Substitutions in an antibody Fv directed at a YEATS domain

The binder covered a patch of strands and adjoining loops on a YEATS domain-containing protein from Oomycota. This surface offered a tryptophan and a histidine, several acidic glutamates, and a hydrophobic stretch of isoleucine and leucine.

Target sequence: MSNSRQKNVVVSKPILYGSVATFMGRKAEETKTHRWSIYLRGVNNEDLSYMISKVVISLHVSFANPVREPPYEVTELGWGEFEARIQIYFHDSNERPISIIHLLVLYPPNSQPASTKKVKL

Starting Fv: VH: EVQLVESGGGVVQPGGSLRLSCVASGFTFSDHNMNWVRQAPGKGLEWVAFVSRIEKLEYYAESVRGRFTISRDDSKNTVFLQMDSLRPEDTAIYYCAKGIDGEDSRYLLGPIDHWGQGTLVTVSS VL: QSALTQPASVSGSPGQSITISCTGTSSDGGGLRYVSWYRQHPGEAPKAIIFDVSKRPSGISNRFSGSKFGNTASLTISGLQAEDEADYYCAALIGSRSLLFGGGTKVTVL

A model of the two together, with the target as the first chain:
């Protein structure tokens, strides 16, 4: 069987990313009005670790250690809306990392997943 | 050099409309959040509106919500302020203002780092 | 309803230091957030002189310094000079979606 049958095939893999936010109520600390998560995951909970070597989620500079390397999610308490950067690195060193800007929106507290992202393998 | 040039000001009667424009140069316009700030004659500064660079989110001061609309056209390096149902208290110099944005700062609404010279709006009968 | 209170005027002689206060009147949102300061000479547009409480933009003299304690931010101008005569405004983020300016302080150099 020829080894070249599948050479140079582009495989699309959808990746979900986004955020959710929950208002903590009237007892919330002034700087911690919401609990929010910024996440990346596979469709139908597909495990993407076979292709993704790491995820870097960069937060606003006001957070301690704002450049985070979580498995796939960062959860924090906060008050502000900001641009988060999600960077996806692959095990294949020939694949360029993907960089996504995700807007963390807290008001009204009904944030939804932002979008599906296709990844070239 | 960053430049912000406002236009479209003038005299209008109460209840009238005006559309302000601000043409930007000297920076990559599509990478920056934009604001309008106004100053009534002899008075202080009042933030009016904000539009984000990504997704074009729009935030408004309560004093103008429902009457003013901010928008942007990144292909023309231009931000707009549509002002409807104008009132005498809207009389002011309107400044176009560039947000202090950047990869390291990650602000949405935040500090302003550059201002235009403003355009005068007068609402009087 | 939130407000930022500044003194209406502050004066000093050349070479002195002066301080302008900016006080929030509401505790919603944890006091002053992203405090910034703007200088406006007569007939001119405002210019940023301090952002994020204490940071100076490029080209702003180190004679300008900012600080915050509790719900009060302060702008200090050391070595007062004639060109420092202007109106000064503080601003802060209220909640996540509103920027609020103080009423302004006229600085007079005697």
């Amino acid at each position: 069987m020829s080894n070249s049958r599948q050479k140079n095939v582009v495989v699309s893999k959808p990746i979900l990313y986004g955020s959710v936010a929950t208002f903590m109520g009237r007892k919330a600390e002034e700087t911690k009005t919401h609990r929010w998560s910024i996440y990346l995951r596979g469709v139908n909970n597909e495990d993407l670790s076979y292709m993704i070597s790491k995820v870097v989620i960069s937060l606003h500079v006001s957070f301690a250690n704002p450049v985070r390397e979580p498995p796939y999610e960062v959860t924090e308490l906060g008050w502000g809306e900001f641009e988060a950067r999600i960077q996806i690195y692959f095990h294949d060193s020939n694949e360029r990392p993907i960089s996504i800007i995700h807007l963390l929106v807290l008001y009204p507290p009904n944030s939804q997943p932002a979008s599906t992202k296709k990844v070239k393998l | 050099e960053v430049q912000l040039v406002e236009s479209g000001g003038g005299v209008v009667q109460p209840g009238g409309s005006l559309r302000l424009s601000c043409v930007a140069s000297g920076f990559t316009f599509s990478d920056h959040n934009m604001n309008w700030v106004r100053q009534a004659p002899g008075k202080g500064l009042e933030w009016v509106a904000f539009v984000s660079r990504i997704e074009k989110l729009e935030y408004y001061a309560e004093s103008v919500r429902g009457r003013f609309t901010i928008s942007r056209d990144d292909s023309k390096n231009t931000v707009f302020l549509q002002m409807d149902s104008l009132r005498p208290e809207d009389t002011a110099i309107y400044y176009c203002a560039k947000g202090i944005d950047g990869e390291d700062s990650r602000y949405l609404l935040g500090p302003i780092d550059h201002w235009g010279q403003g355009t005068l709006v007068t609402v009087s009968s | 309803q939130s407000a930022l209170t500044q003194p209406a005027s502050v004066s000093g002689s050349p070479g002195q230091s002066i301080t302008i206060s900016c006080t929030g009147t509401s505790s919603d949102g944890g006091g002053l957030r992203y405090v910034s300061w703007y200088r406006q000479h007569p007939g001119e547009a405002p210019k940023a002189i301090i952002f994020d409480v204490s940071k100076r933009p490029s080209g702003i003299s180190n004679r300008f310094s900012g600080s915050k304690f509790g719900n009060t931010a302060s702008l200090t101008i050391s070595g007062l000079q004639a060109e420092d005569e202007a109106d000064y405004y503080c601003a802060a983020l209220i909640g996540s979606r509103s920027l609020l300016f103080g009423g302004g302080t006229k600085v007079t150099v005697l």

HC and LC denote the binder's heavy and light chains, each numbered sequentially rather than by an antibody convention. All structures and outcomes were computed, and none was confirmed by experiment. Each mutant was built on and compared with the baseline, the best design up to that point.

1. HC Glu103Tyr and LC Gly29Lys changed two residues that had no steady contact with the target. The pair left predicted binding basically where it was, and the starting design remained the baseline. HC Tyr103 found no steady partner and LC Lys29 only grazed target Glu30, apparently too lightly to profit from the opposite charge.

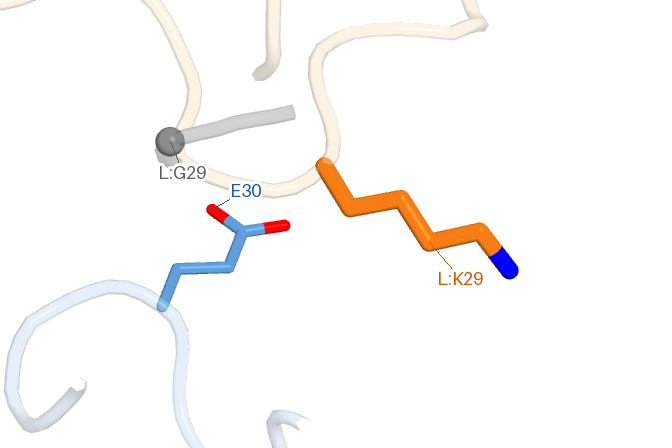
LC Gly29Lys near target Glu30, with the old binder laid onto the new pose and the old residue gray, the new one orange and the target blue. The close-ups each come from a single predicted structure, whose polar contacts are dashed; the text counts only contacts that most of the models share.

2. HC Tyr59Glu replaced a hydrogen-bond partner of target Glu81, and HC Tyr107Thr replaced a ring resting against target His60. In this binder, the substitutions sharply reduced predicted binding. The mutant could not be placed reliably on the target, so its contacts were unknown. Repulsion between HC Glu59 and target Glu81 was one plausible cause.

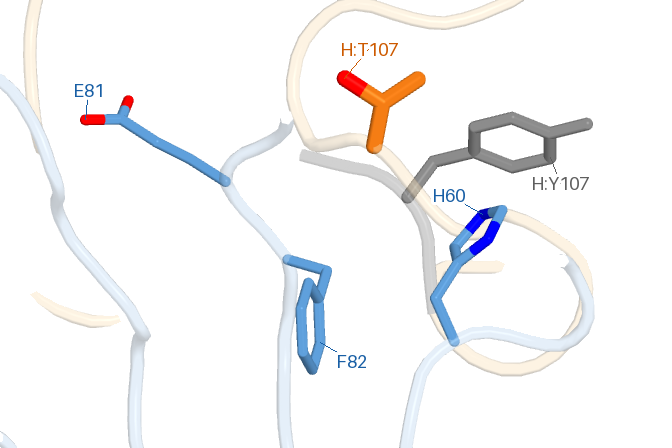
HC Tyr107Thr, laid onto the earlier pose, with target His60, Glu81 and Phe82.

3. HC Arg53Tyr and HC Leu108Ile altered, respectively, a salt-bridge partner of target Glu83 and a side chain lying against target Glu81. What this mutant did to predicted binding was reduce it greatly. No dependable pose emerged. Tyrosine lacked arginine's charge and isoleucine branched closer to the backbone than leucine, so either could have disturbed the fit.

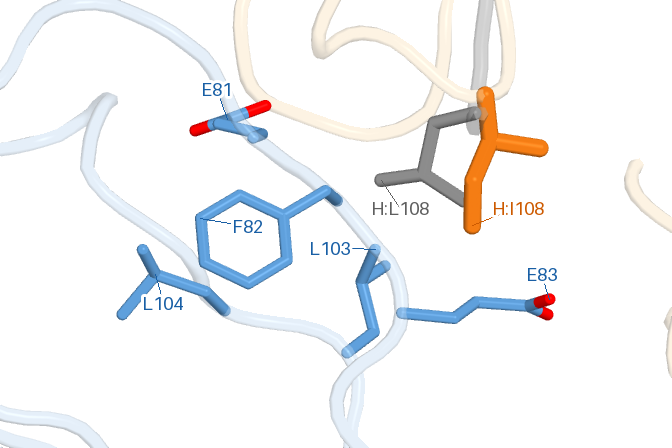
HC Leu108Ile with target Glu81, Phe82, Glu83 and Leu103.

4. HC Glu55Leu, at a residue touching target Leu103, was combined with HC Tyr107Thr, at the contact with target His60. They rendered the binder neither stronger nor weaker in predicted binding and were not kept. The pose shifted: HC Leu55 met target Ile101 and Glu83, hydrogen-bonding to the latter through its backbone, while HC Thr107 met target Trp79. New hydrogen bonds from HC Ser52 and Arg106 may have helped offset the lost HC Arg53 salt bridge and HC Tyr59 hydrogen bond.

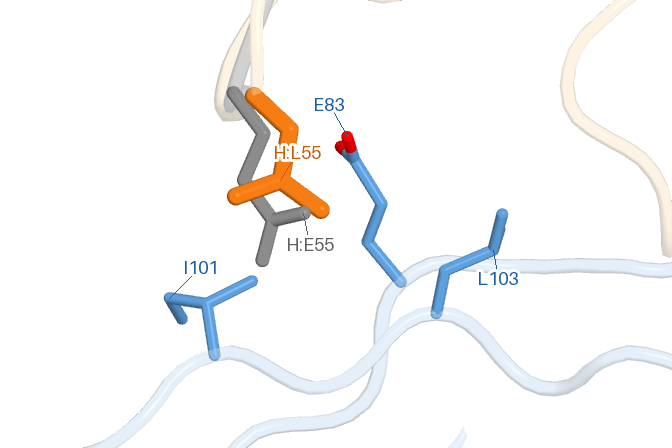
HC Glu55Leu with target Glu83, Ile101 and Leu103, the old binder laid onto the new pose.

5. HC Gly102Pro and HC Arg106Gly both lay in CDR-H3. The glycine had no steady contact; the arginine touched target His60, Glu83 and Arg85 and shared a backbone hydrogen bond with that glutamate. Predicted affinity increased, and the mutant became the baseline. HC Pro102 made no steady contact and HC Gly106 only brushed the target, but HC Tyr107 gained target Trp79 and HC Leu108 formed a backbone-to-backbone hydrogen bond with target Glu81. LC Tyr34 lost target His60. Relief of repulsion from target Arg85, or stiffening by proline, may have seated the loop better.

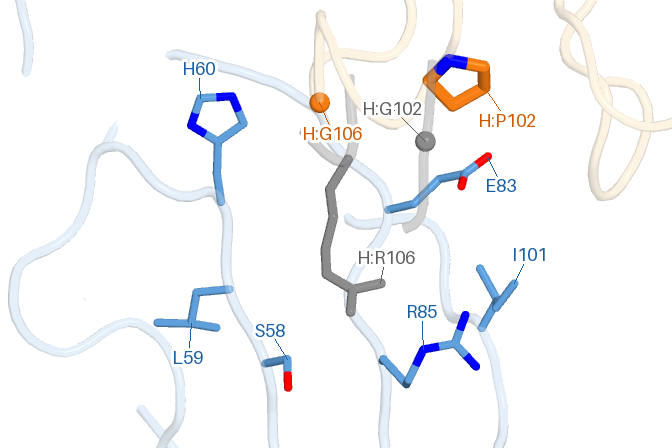
HC Arg106Gly and Gly102Pro with target His60, Glu83 and Arg85.

6. LC Ser96Leu and LC Arg97Met changed two CDR-L3 neighbours of target Glu81. The arginine formed a salt bridge with it and also hydrogen-bonded to the backbone of target Tyr107. Binding was expected to be weaker than the baseline's. LC Leu96 reached target Leu106, LC Met97 scarcely met target Tyr107, and HC Glu55 traded target Leu103 for a salt bridge with target Lys117. These gains probably failed to repay the arginine's polar contacts.

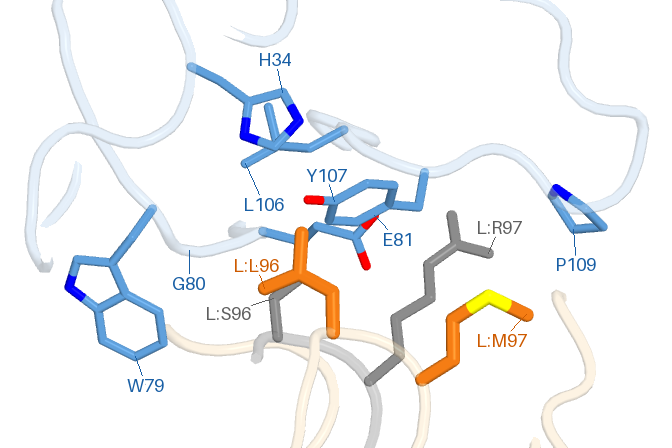
LC Ser96Leu and Arg97Met with target Glu81, Leu106 and Tyr107.

7. LC Arg33Lys and LC Tyr34Val lay in CDR-L1. The arginine touched target Trp79 and hydrogen-bonded to the backbone of target Glu30, whereas the tyrosine no longer had a steady partner. The pair pushed predicted binding upward and was carried forward. Both new side chains rested against target Trp79, and HC Glu55 gained a salt bridge with target Lys117. Smaller residues may have fitted around the indole ring more easily, although neither substitution was tested alone.

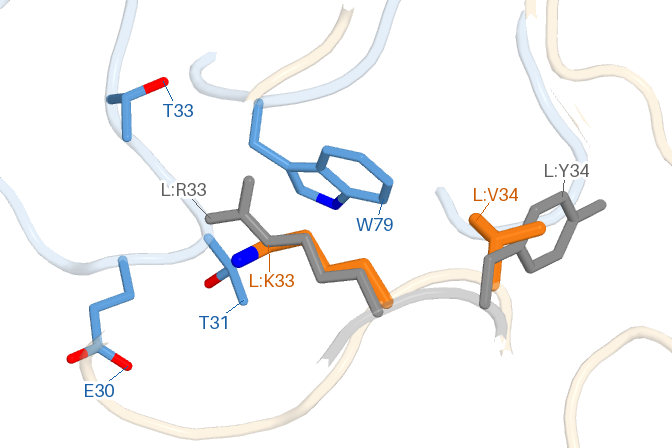
LC Arg33Lys and Tyr34Val with target Glu30, Thr33 and Trp79.

8. HC His32Phe and HC Asp104Glu changed residues without lasting target contacts. In this binder, they did not appreciably alter predicted binding, and the baseline stood. Neither replacement engaged the target, which probably explained the tolerance.

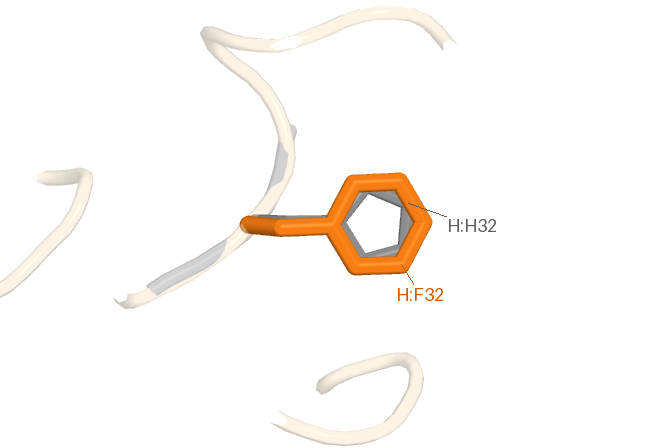
HC His32Phe, with no target residue near enough to draw.

9. HC Tyr107His replaced the ring lying against target His60, Trp79 and Gly80, while LC Gly29Pro replaced a residue whose backbone now hydrogen-bonded to target Glu30. The substitutions rendered the binder less potent in the prediction. HC His107 hydrogen-bonded to target His60 and kept target Trp79 but lost Gly80. LC Pro29 touched target Phe23 and gave up the backbone bond, a likely cost of a rigid residue with no amide hydrogen.

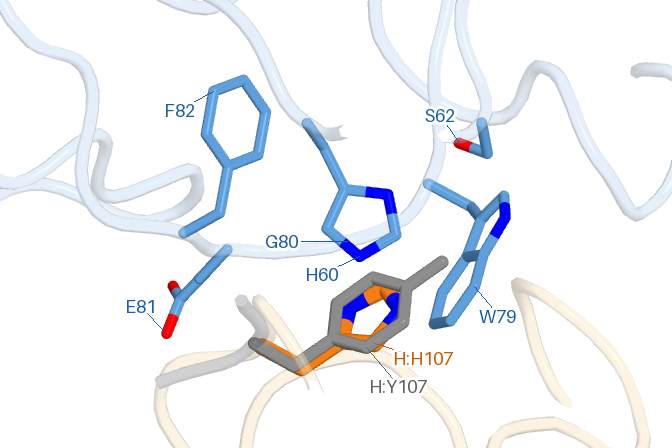
HC Tyr107His with target His60, Trp79 and Gly80.

10. HC Tyr107Leu exchanged the same ring for an aliphatic side chain, and LC Gly30Tyr altered a second glycine whose backbone bonded to target Glu30. Computed affinity decreased relative to the baseline. HC Leu107 made only glancing contacts, and LC Tyr30 lay against target Phe23 and Thr33 without the hydrogen bond. Either loss could have outweighed the new packing.

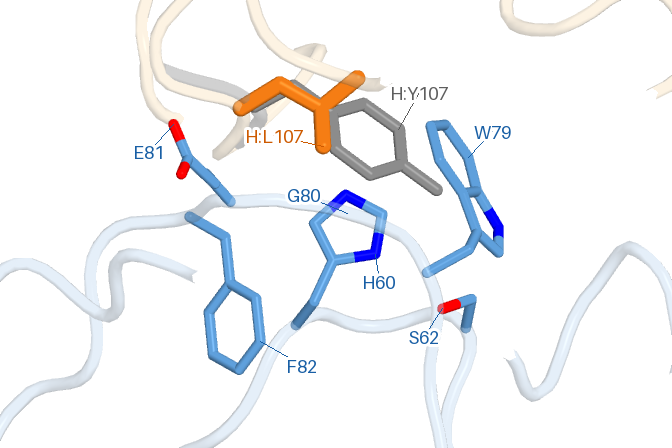
HC Tyr107Leu with target His60, Trp79, Glu81 and Phe82.

11. HC Tyr107Leu was next paired with LC Gly30Pro, again changing the ring beside target His60 and a backbone partner of target Glu30. For this mutant, expected binding was weaker than the baseline's. The leucine retained only target Trp79, and the proline touched target Thr33 in place of Glu30. Reduced packing and a missing hydrogen bond were again likely causes that could not be separated.

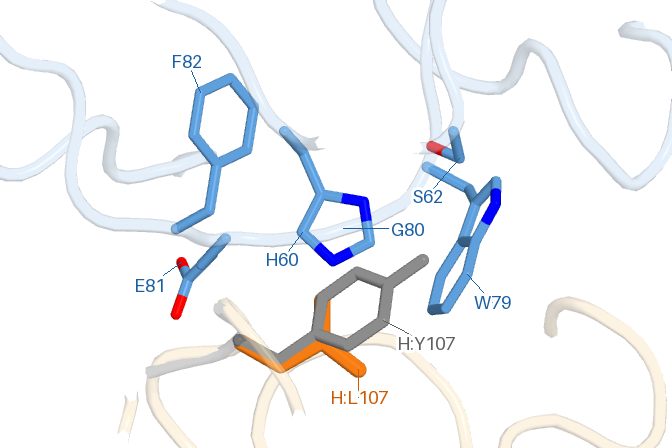
HC Tyr107Leu with target His60, Trp79 and Gly80.

12. HC Tyr107Phe removed the hydroxyl from the ring against target His60, Trp79 and Gly80, and LC Leu93Met changed another neighbour of that tryptophan. Together they pushed predicted binding downward. Both residues kept their partners, and HC Ile54 gained target Glu83, so the contacts did not explain the decline.

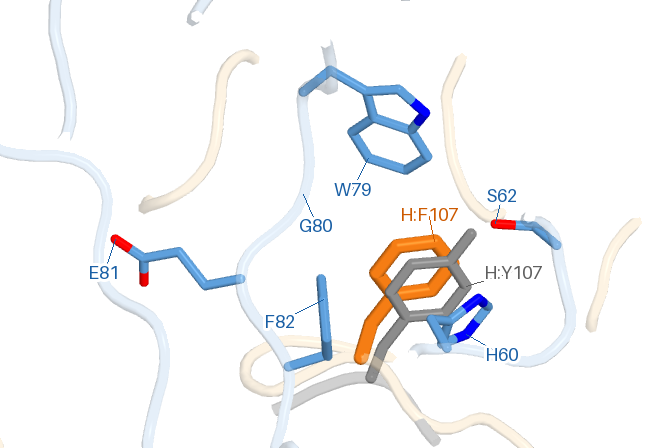
HC Tyr107Phe with target His60, Ser62, Trp79 and Gly80.

13. HC Glu55Tyr replaced a residue that touched target Leu103 and formed a salt bridge with target Lys117. HC Leu108Phe enlarged one that touched target Leu103 and Glu81 and bonded to the latter's backbone. In this binder, the pair reduced modelled binding. HC Tyr55 hydrogen-bonded to target His102, and HC Phe108 preserved the packing, but the salt bridge and backbone bond disappeared. Aromatic bulk seemed a poor exchange for those polar links.

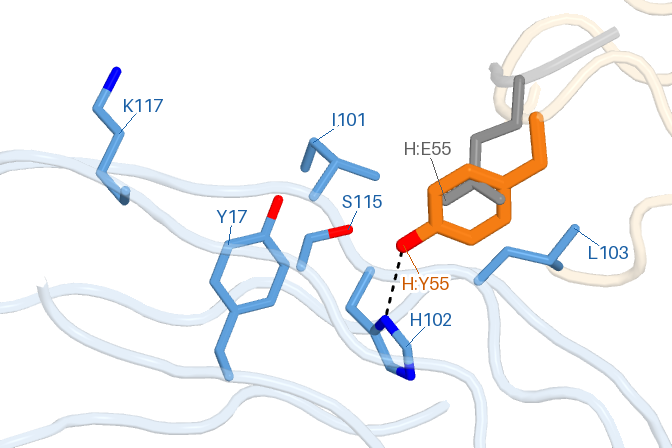
HC Glu55Tyr with target His102, Leu103 and Lys117.

14. HC Tyr107His and LC Leu93Asn changed two side chains that lay against target Trp79. Their predicted effect was to weaken binding greatly. HC His107 kept all three of the tyrosine's partners and hydrogen-bonded to target His60, but LC Asn93 hardly reached the tryptophan. The fall exceeded that of mutant 9, which shared the histidine, suggesting a need for hydrophobic packing at LC position 93 without proving it.

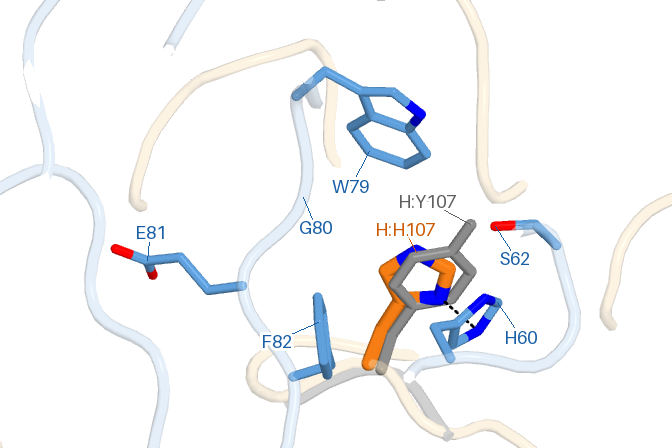
HC Tyr107His with target His60, Trp79 and Gly80.

15. LC Gly30Arg altered a backbone partner of target Glu30, and LC Arg97Met replaced the salt-bridge partner of target Glu81. Predicted affinity fell below the baseline's. LC Arg30 merely brushed target Glu30 and Thr33, while LC Met97 still lay against target Tyr107. A new salt bridge between HC Glu103 and target Arg85 apparently did not make up for the two lost polar links.

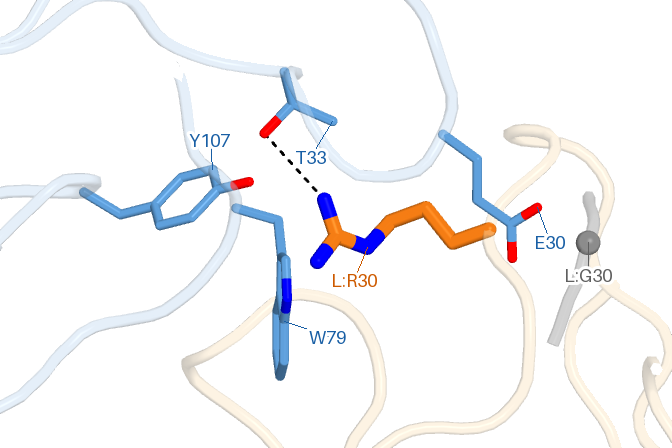
LC Gly30Arg with target Glu30, Thr33 and Trp79, the old binder laid onto the new pose.

16. HC Gly106Tyr put a ring where glycine had skimmed target His60, Phe82 and Glu83, and LC Gly29Asn changed a backbone partner of target Glu30. Binding was expected to be weaker than the baseline's. LC Asn29 kept its hydrogen bond and HC Tyr106 met target His60 and Val61, but HC Ser105 lost its backbone bond to target His60. Bulk at HC position 106 may have displaced the neighbouring backbone.

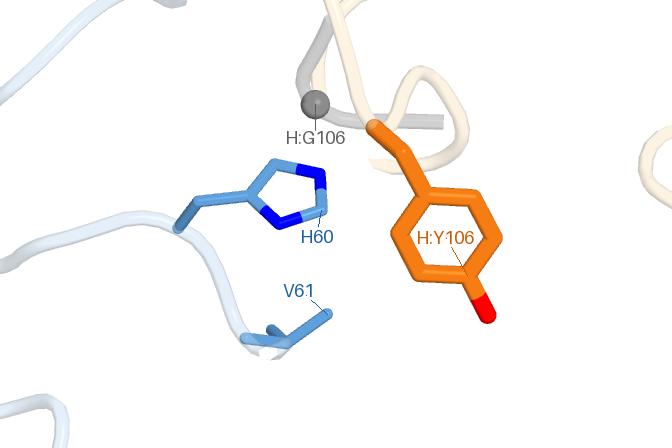
HC Gly106Tyr with target His60 and Val61.

The best design was mutant 7, carrying HC Gly102Pro, HC Arg106Gly, LC Arg33Lys and LC Tyr34Val. Its predicted binding was far better than the starting design's, and its interface was modelled with moderate confidence.

Final Fv: VH: EVQLVESGGGVVQPGGSLRLSCVASGFTFSDHNMNWVRQAPGKGLEWVAFVSRIEKLEYYAESVRGRFTISRDDSKNTVFLQMDSLRPEDTAIYYCAKGIDPEDSGYLLGPIDHWGQGTLVTVSS VL: QSALTQPASVSGSPGQSITISCTGTSSDGGGLKVVSWYRQHPGEAPKAIIFDVSKRPSGISNRFSGSKFGNTASLTISGLQAEDEADYYCAALIGSRSLLFGGGTKVTVL

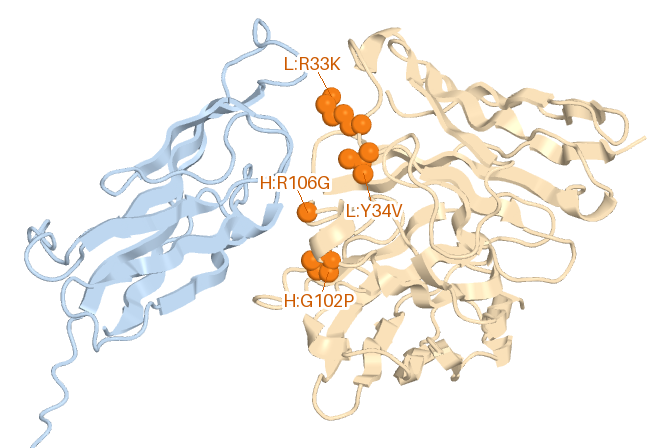
The whole final complex, with the target pale blue, the binder pale orange and side chains that differ from the start as orange spheres.

Because substitutions came in pairs, preferences at single positions remained inferences. Around target Trp79, the predictions favored close nonpolar packing from LC Val34, LC Leu93, the long side chain of LC Lys33 and the ring of HC Tyr107. Every mutant replacing that tyrosine fared worse, except one in which threonine accompanied HC Glu55Leu and a shifted pose. Target Ile101 and Leu103 were covered by aliphatic side chains at HC positions 54, 57 and 108.

At the charged sites, the predictions favored complementary partners: HC Arg53 for target Glu83, LC Arg97 and the hydrogen-bonding HC Tyr59 for target Glu81, and HC Glu55 for target Lys117. They also favored HC Pro102 together with Gly106, and intact backbone hydrogen bonds from HC Ser105, HC Leu108, LC Gly29 and LC Gly30. The changes they argued against were like charges near target Glu81 or Arg85, bulk at HC position 106, a small polar residue at LC position 93, and extra packing bought at the price of an existing salt bridge or backbone hydrogen bond.